The target is a glyoxalase-like domain-containing protein from the Terrabacteria group: MATEIQISFDANDPPKLAGFWAQALGYVQQPPPPGFATWEEFAVKNNIPFDSVDDYAAIIDPDGRGPRFLFQRVPEGKTAKNRVHLDIRPGLDAVARLVSLGATRVREHNDQTGHWVVMLDPEGNEFCVS

The starting nanobody, numbered sequentially rather than by an antibody scheme: EVQLVESGGGLVQPGGSLRLSCAASGRTFSIDIMGWYRQAPGKGRELVAGIKARTGKTGYADSVKGRFTISRDNAKNTLYLQMNSLRPEDTAVYYCAFFSLLFALLGSKDFSYWGQGTLVTVSS

Co-folded model of the target and the binder:
Amino acid sequence: MATEIQISFDANDPPKLAGFWAQALGYVQQPPPPGFATWEEFAVKNNIPFDSVDDYAAIIDPDGRGPRFLFQRVPEGKTAKNRVHLDIRPGLDAVARLVSLGATRVREHNDQTGHWVVMLDPEGNEFCVS
Amino acid sequence: EVQLVESGGGLVQPGGSLRLSCAASGRTFSIDIMGWYRQAPGKGRELVAGIKARTGKTGYADSVKGRFTISRDNAKNTLYLQMNSLRPEDTAVYYCAFFSLLFALLGSKDFSYWGQGTLVTVSS
């Protein structure tokens, strides 16, 4: 039995980056605990100080097959190329949609070894589409 | 599995000072926010002061701003509330609370931890 994983991103804007990846992957946002309609309602009811609920966001596969993605707020920006990146396979016709959601197209690779497009997410994290 | 024990309450004259302590034990690494709350007789529990674990950012209720200071000692795993210029309306049971917004986000019902409280009475 293989070990399950969770994917975690450091983010400057966790809700916004989570929203991009949810739409990119067909994931949904993790809902608040039962009994609350929104995370804001949860914070008010529990007397949580500050507007701290936006320091995190999570998205889940509605079919329960893929890993949870967690996004956590950090103050620093990205300064160098990521040494780990995601390869996603929505089909190459998704590149235009991903750009409209806030990704940046970097380059296309198409030869005997494969066909993919290198992209950046809204916070500049590299990922590949095929 | 976080346990919180408040201490430092007592009877004090108006204008006096008290320092409350909240000793924490257990797995506190996931705690994002800590706070002091109070509940006067016949009233709801209200936030007094809060501090974010990662940044140290603090916030205060208007009624205590300039008089109370929240701080912490990570080495001792202890949260403090320094209360100066105390007034009779500060009389209440004071509670510390620790929150993991991460655990709440991930669906855990064990996202908040509360102490049993310490009584502060400000009276001549």
């Amino acid at each position: 039995m293989a070990t399950e994983i969770q994917i975690s991103f450091d983010a400057n804007d966790p809700p916004k980056l989570a929203g991009f990846w949810a739409q990119a992957l067909g994931y949904v946002q993790q809902p608040p605990p039962p009994g609350f309609a929104t995370w804001e309602e949860f914070a008010v009811k529990n007397n949580i100080p500050f507007d701290s609920v936006d320091d995190y966001a999570a998205i889940i596969d509605p079919d329960g097959r893929g890993p949870r993605f967690l996004f956590q707020r950090v103050p620093e920006g990205k300064t160098a190329k990521n040494r780990v990146h995601l390869d996603i396979r929505p089909g190459l016709d998704a590149v235009a949609r991903l750009v409209s959601l806030g990704a940046t197209r970097v380059r296309e690779h198409n030869d005997q070894t494969g066909h993919w497009v290198v992209m950046l997410d809204p916070e500049g994290n590299e990922f590949c589409v095929s | 599995e976080v346990q919180l024990v408040e201490s430092g309450g007592g009877l004090v004259q108006p204008g006096g000072s008290l320092r409350l302590s909240c000793a924490a034990s257990g797995r506190t690494f996931s705690i994002d926010i800590m706070g002091w709350y109070r509940q006067a007789p016949g009233k709801g529990r209200e936030l007094v002061a809060g501090i974010k674990a990662r940044t140290g950012k603090t916030g205060y209720a208007d009624s205590v701003k300039g008089r109370f200071t929240i701080s912490r000692d990570n080495a001792k795993n202890t949260l403090y509330l320094q209360m100066n210029s105390l007034r009779p309306e500060d009389t209440a049971v004071y509670y510390c609370a620790f929150f993991s917004l991460l655990f709440a986000l991930l669906g855990s019902k064990d996202f908040s931890y509360w102490g049993q409280g310490t009584l502060v009475t400000v009276s001549s």

All structures and effects here are computed, not measured, with each effect reflecting how a model rates the predicted interface.

The first variant, R54E/F111N, scores far below the starting design. In the starting binder, R54 in CDR2 hydrogen bonds to the backbone of target R73, and F111 in CDR3 rests against target F42 and N46. The swaps reverse a charge and replace an aromatic ring with a small polar amide. Either could be costly, but the variant cannot be placed reliably on the target, so its contacts are unknown. Neither swap is kept.

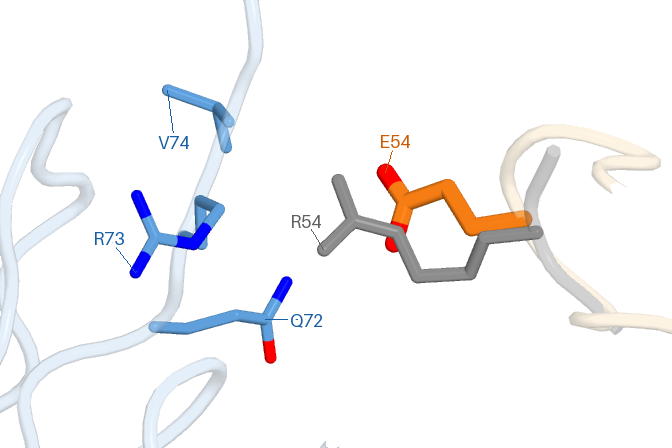
R54E near target Q72, R73 and V74, with the old side chain in gray, the new one in orange and target residues in blue. Dashes in these pictures mark polar contacts in a single prediction; the text counts only contacts that most of the models share.

L101V/L102F, at neighboring CDR3 positions, is expected to reduce affinity. The binder's two leucines share target Y56, with L101 also reaching target I48 and S52, and L102 reaching target L70. No dependable binding arrangement emerges for the variant. Both replacements are still hydrophobic, which suggests that shape matters here as well as greasiness. The leucines stay.

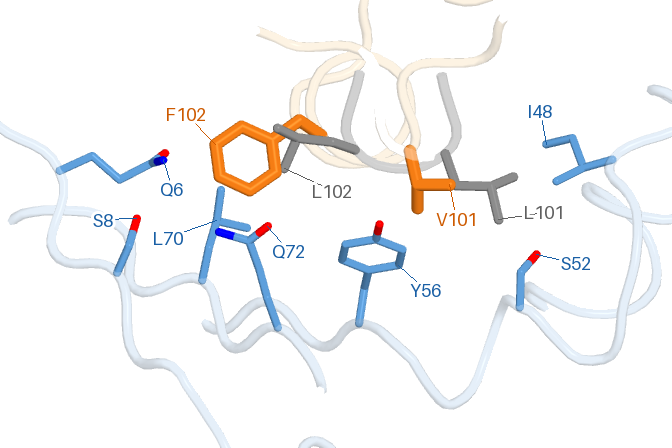
L101V/L102F among target I48, S52, Y56 and L70.

With I33V/F111Q, predicted affinity falls. Binder I33 in CDR1 normally lies against target P49 and F50, and valine trims it by one carbon. Glutamine at 111 takes away the ring that meets target F42. The modelled complex is too uncertain to show new contacts. Both variants with a polar residue at 111 have fared badly, though each carries a second swap, and the starting design stands.

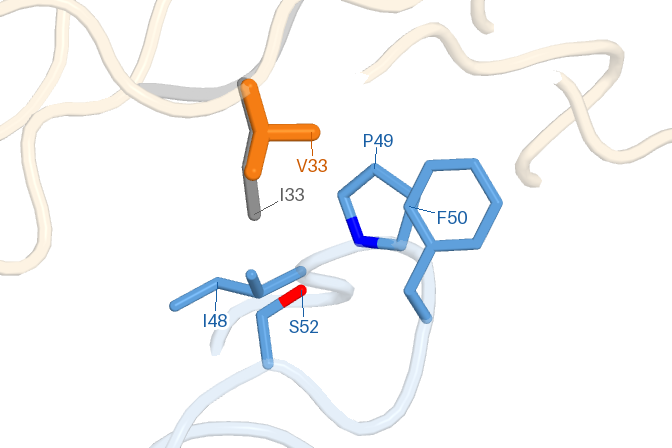
I33V beside target I48, P49, F50 and S52.

F99Y/S100D in CDR3 is predicted to be tolerated, scoring about level with the start. Binder F99 contacts target I48 and P49, whereas tyrosine keeps I48 and hydrogen bonds to the backbone of target N46. The backbone of binder R45 also gains a hydrogen bond to target N47. Position 100 has no lasting contact as either serine or aspartate. The new bonds may only repay the cost of taking polar groups out of water, and the swaps are not adopted.

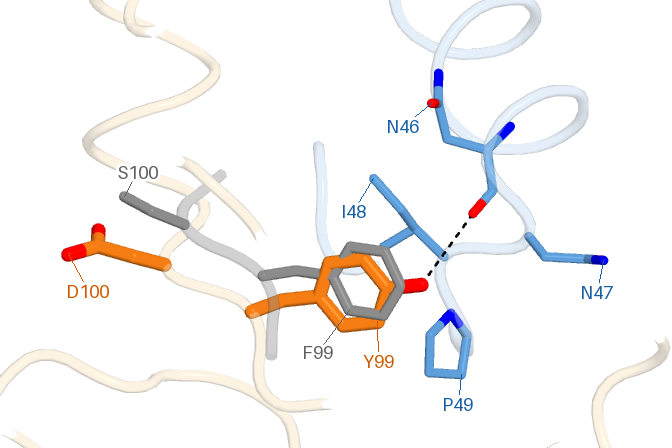
F99Y/S100D with target N46, N47, I48 and P49.

K57T/L105V is expected to enhance affinity. Binder position 57 in CDR2 only grazes target F50 before and after, and V105 in CDR3 occupies the same hydrophobic patch as the leucine, made of target W39, Y56, A57 and A58. The differences appear elsewhere: binder L106 gains a backbone hydrogen bond to target R68, binder F111 picks up target P33, and binder F99 lets go of target P49. Perhaps the shorter valine lets the loop settle differently, but neither swap is tested alone. Both go into the best design so far.

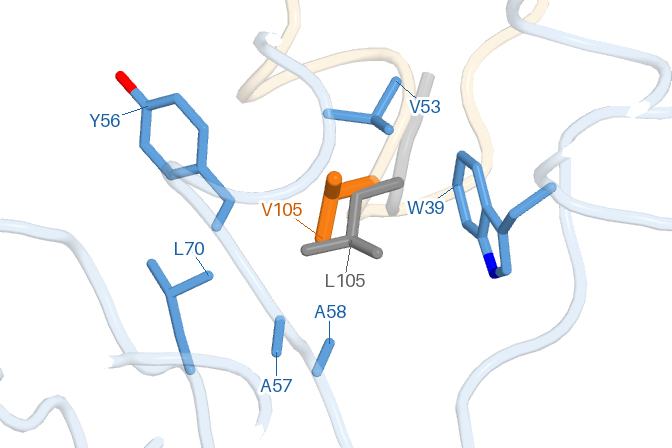
L105V against target W39, Y56, A57 and A58.

L102K/F111P is predicted to be severely damaging relative to that design. Binder L102 sits on target Y56 and L70, while F111 now spans target P33, F36, F42 and N46. Lysine brings a charge to a nonpolar contact, and proline removes the aromatic ring while restricting the backbone. These are chemical inferences only, since the variant has no trustworthy docked structure. It is dropped.

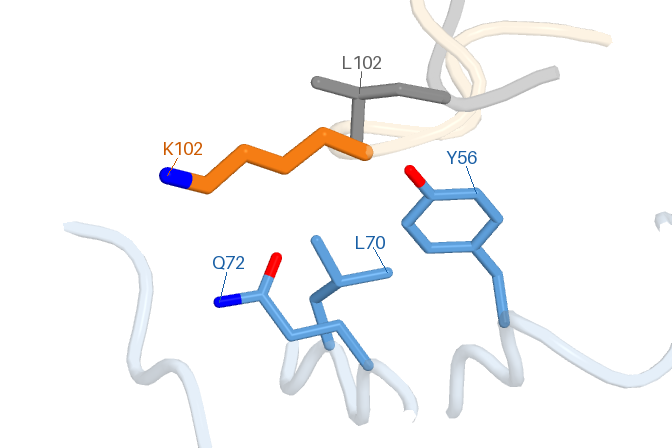
L102K near target Y56, L70 and Q72.

I51F/L101R scores below the best design so far. Binder position 51 in CDR2 just brushes target F50 with either side chain. At 101, arginine retains target Y56 but gives up the leucine's contacts with I48 and S52. The binder also shifts, taking its L102 off target Y56 and L70 and onto W39 and F42. A long, charged side chain plausibly fits this largely hydrophobic spot poorly, although the added bulk at 51 could contribute. Neither carries forward.

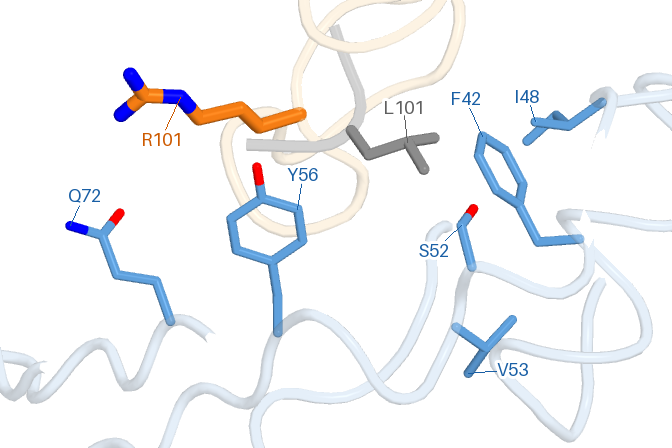
L101R among target F42, I48, S52 and Y56.

Predicted affinity is essentially unchanged by L101V/S108E, which is not kept. Binder V101 holds target S52 and Y56 and trades I48 for V53. Farther along CDR3, S108 skims target P33, while its glutamate replacement finds no steady partner. Binder F99 regains target P49, but V105 loses target A58 and F111 loses target P33. Valine thus appears acceptable at 101, which points to L102F as the likelier problem in L101V/L102F, though the backgrounds differ.

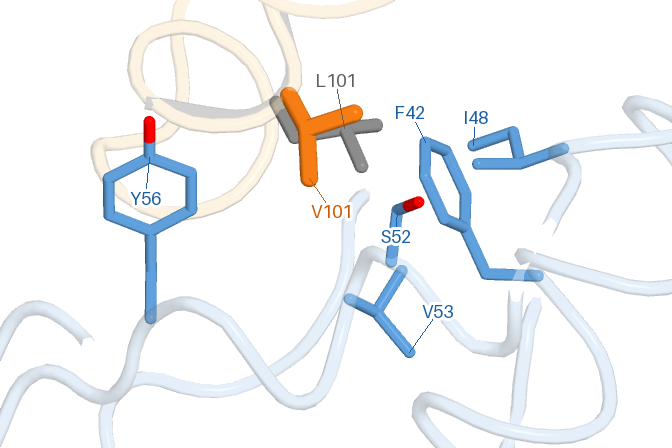
L101V with target I48, S52, V53 and Y56.

I33V/L102P is expected to reduce affinity. Each new side chain covers less of the target: V33 keeps target P49 and F50 but misses S52, which isoleucine reaches in the best design so far, and P102 keeps target Y56 but misses L70. Binder F111 also slips off target P33, although F99 recovers target P49. Thinner packing is a reasonable explanation, possibly compounded by proline constraining CDR3. Both swaps are discarded.

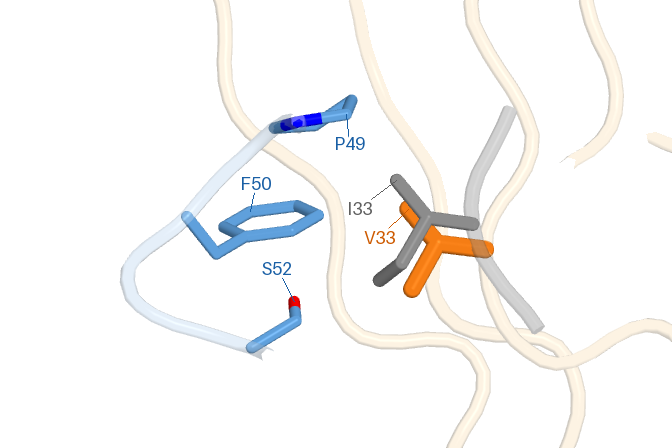
I33V next to target P49, F50 and S52.

For G50R/F99N, predicted affinity falls. Binder G50 in CDR2 hardly meets target F50, whereas arginine there leans on target P49 and forms a salt bridge with target D51. Meanwhile, asparagine at 99 replaces the ring's packing on target I48 with only glancing contacts. Some contacts appear elsewhere, but binder I33 and K52 both leave target F50, and V105 leaves target W39. The gains apparently fail to make up for the lost hydrophobic packing, and the pair is set aside.

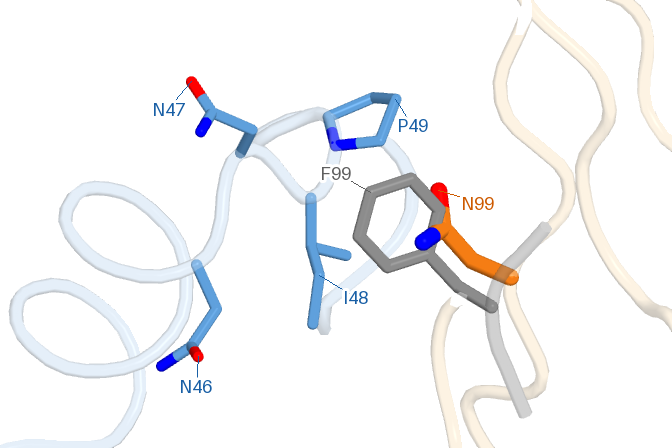
F99N beside target N46, N47, I48 and P49.

F111W on its own is predicted to be advantageous. The binder's phenylalanine contacts target P33, F36, F42 and N46. Tryptophan keeps P33, F42 and N46, and reaches target I48 in place of F36. Because this is a single swap, the gain belongs to it, probably because the larger indole fills the hydrophobic surface around target F42 and I48 more completely. W111 joins T57 and V105 in the best design so far.

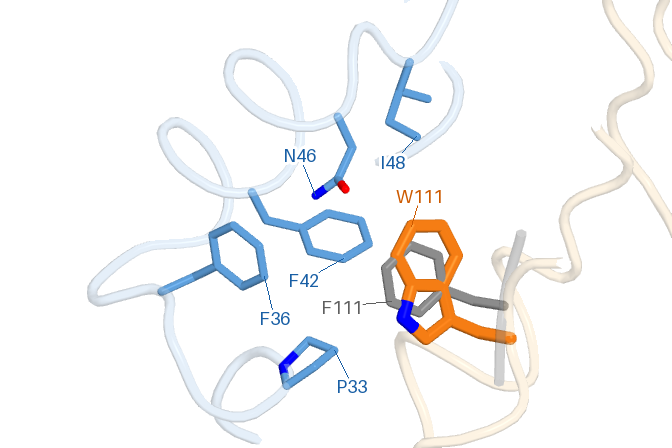
F111W among target P33, F36, F42, N46 and I48.

G59I, a single swap in CDR2, scores below that updated design. The glycine makes faint contact with target F50, and isoleucine makes equally faint contact with target P49. At the same time, binder I33 loses its hold on target F50. The extra bulk seems to disturb an existing contact without supplying a good one of its own, so glycine stays.

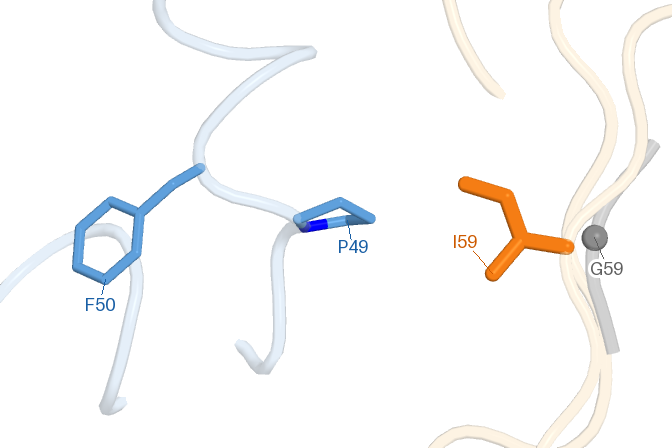
G59I near target P49 and F50.

With T57R/L101I, predicted affinity rises. Where binder T57 only skims target F50, arginine lies against it, as suits a long side chain whose flat, positive tip can associate with aromatic rings. I101 meets the same target residues as leucine (I48, S52 and Y56) with a differently branched shape. The new contact makes R57 a tempting explanation, but the two contributions cannot be separated. Both are carried forward.

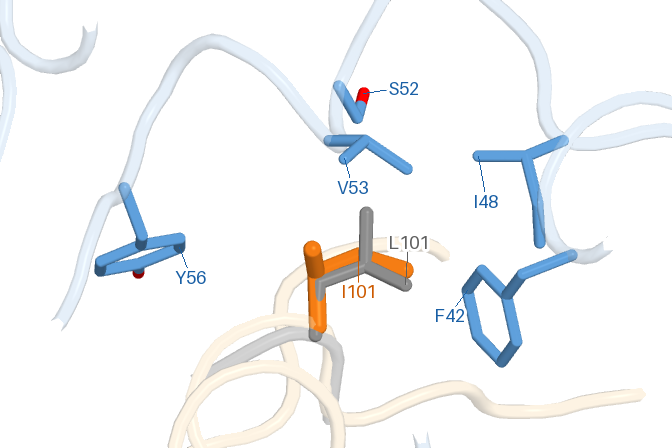
L101I with target I48, S52, V53 and Y56.

I33D/G59I is predicted to be damaging and is not retained. Binder I33 covers target P49, F50 and S52, while aspartate keeps F50 and hydrogen bonds to S52. Unlike glycine, I59 now sits firmly on target P49 and F50. Salt bridges form from binder K52 to target D51 and from binder R54 to target D55. However, binder D32 loses both its hydrogen bond and its packing with target Y56, and binder R45 loses its backbone bond to target N47. Those losses may outweigh the additions.

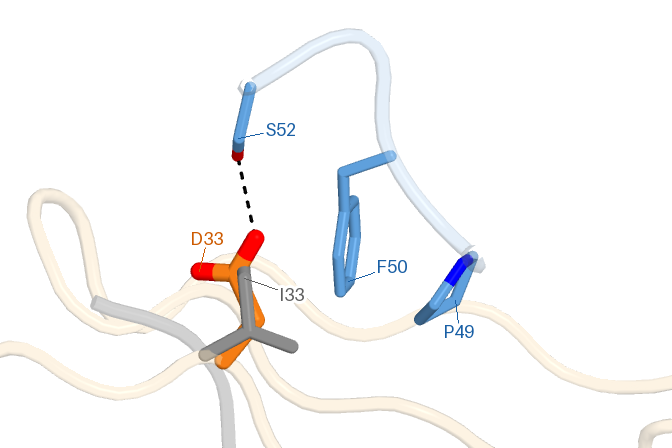
I33D beside target P49, F50 and S52.

I33D/F103R scores about the same as the best design so far. Here D33 hydrogen bonds to target S52 while preserving the isoleucine's contacts with P49 and F50. The same two salt bridges appear, and binder D32 stays on target Y56. Position 103 in CDR3 has no consistent target contact as either residue. Aspartate at 33 therefore seems tolerable when the surrounding contacts survive, but the pair brings no predicted gain and is left out.

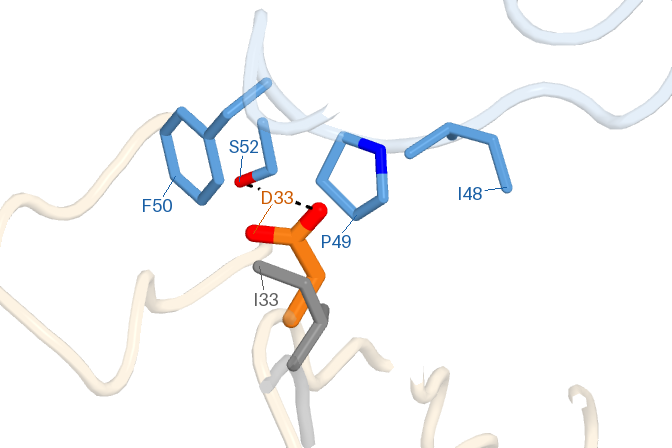
I33D with target I48, P49, F50 and S52.

I33D/T55D is expected to reduce affinity. D33 again hydrogen bonds to target S52, but it now lacks the isoleucine's packing on P49 and F50 and lies near the like charge of target D55. The binder's own position 55, in CDR2, has no stable contact before or after. Despite additions such as a salt bridge from binder R57 to target D51, binder D32 comes off target Y56 and A104 comes off target F42. Charge repulsion may contribute, and both I33D variants that score lower share the loss at Y56. The swaps are rejected.

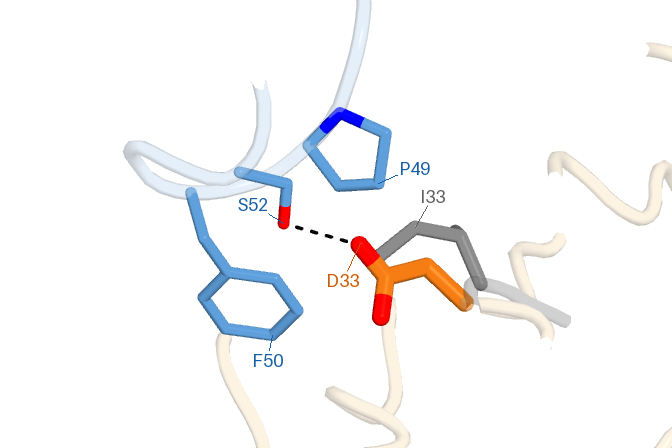
I33D near target P49, F50 and S52.

The best design overall is the one produced by T57R/L101I. It differs from the start by K57R/L101I/L105V/F111W, scores far above it, and has a confidently predicted interface.

Its sequence is: EVQLVESGGGLVQPGGSLRLSCAASGRTFSIDIMGWYRQAPGKGRELVAGIKARTGRTGYADSVKGRFTISRDNAKNTLYLQMNSLRPEDTAVYYCAFFSILFAVLGSKDWSYWGQGTLVTVSS

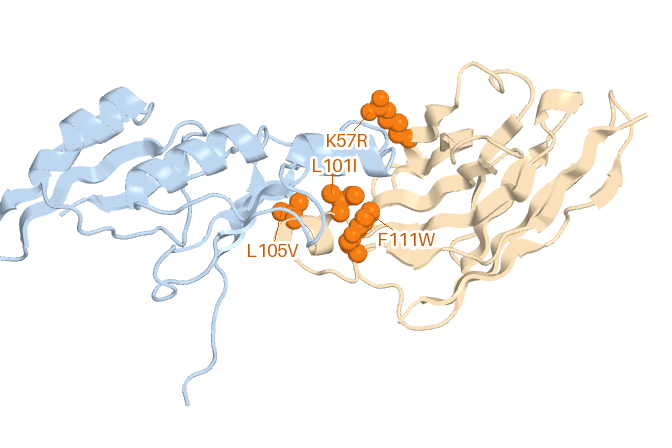
The whole final complex, with the target in pale blue, the binder in pale orange and side chains that differ from the start as orange spheres.

For this target, the predictions favor a hydrophobic CDR3 with well-fitted side chains. That means a branched aliphatic residue at 101 against target I48, S52 and Y56, leucine at 102 across target Y56 and L70, and a compact residue such as valine at 105 on target W39, Y56, A57 and A58. A large aromatic belongs at 111, where tryptophan meets target F42, N46 and I48 and is the only gain traced to a single swap. Binder F99, A104 and L106 extend this surface onto target I48, F42 and R68, respectively.

Outside CDR3, the favored design surrounds target P49 and F50 with binder I33, framework L47, K52 and R57, and keeps glycine at 59. It also preserves several polar links: binder D32 to target Y56, binder K52 to target D55, and the binder's framework Y37 and R45 to target N47.

The predictions disfavor variants that put a charge at 101 or 102, otherwise replace L102, or remove the ring at 99 or 111, although that evidence comes from paired swaps. They also disfavor isoleucine at 59. Extra hydrogen bonds and salt bridges repeatedly appear without raising predicted affinity, so the modelled results argue against pursuing them at the expense of packing on target I48, F50 and Y56.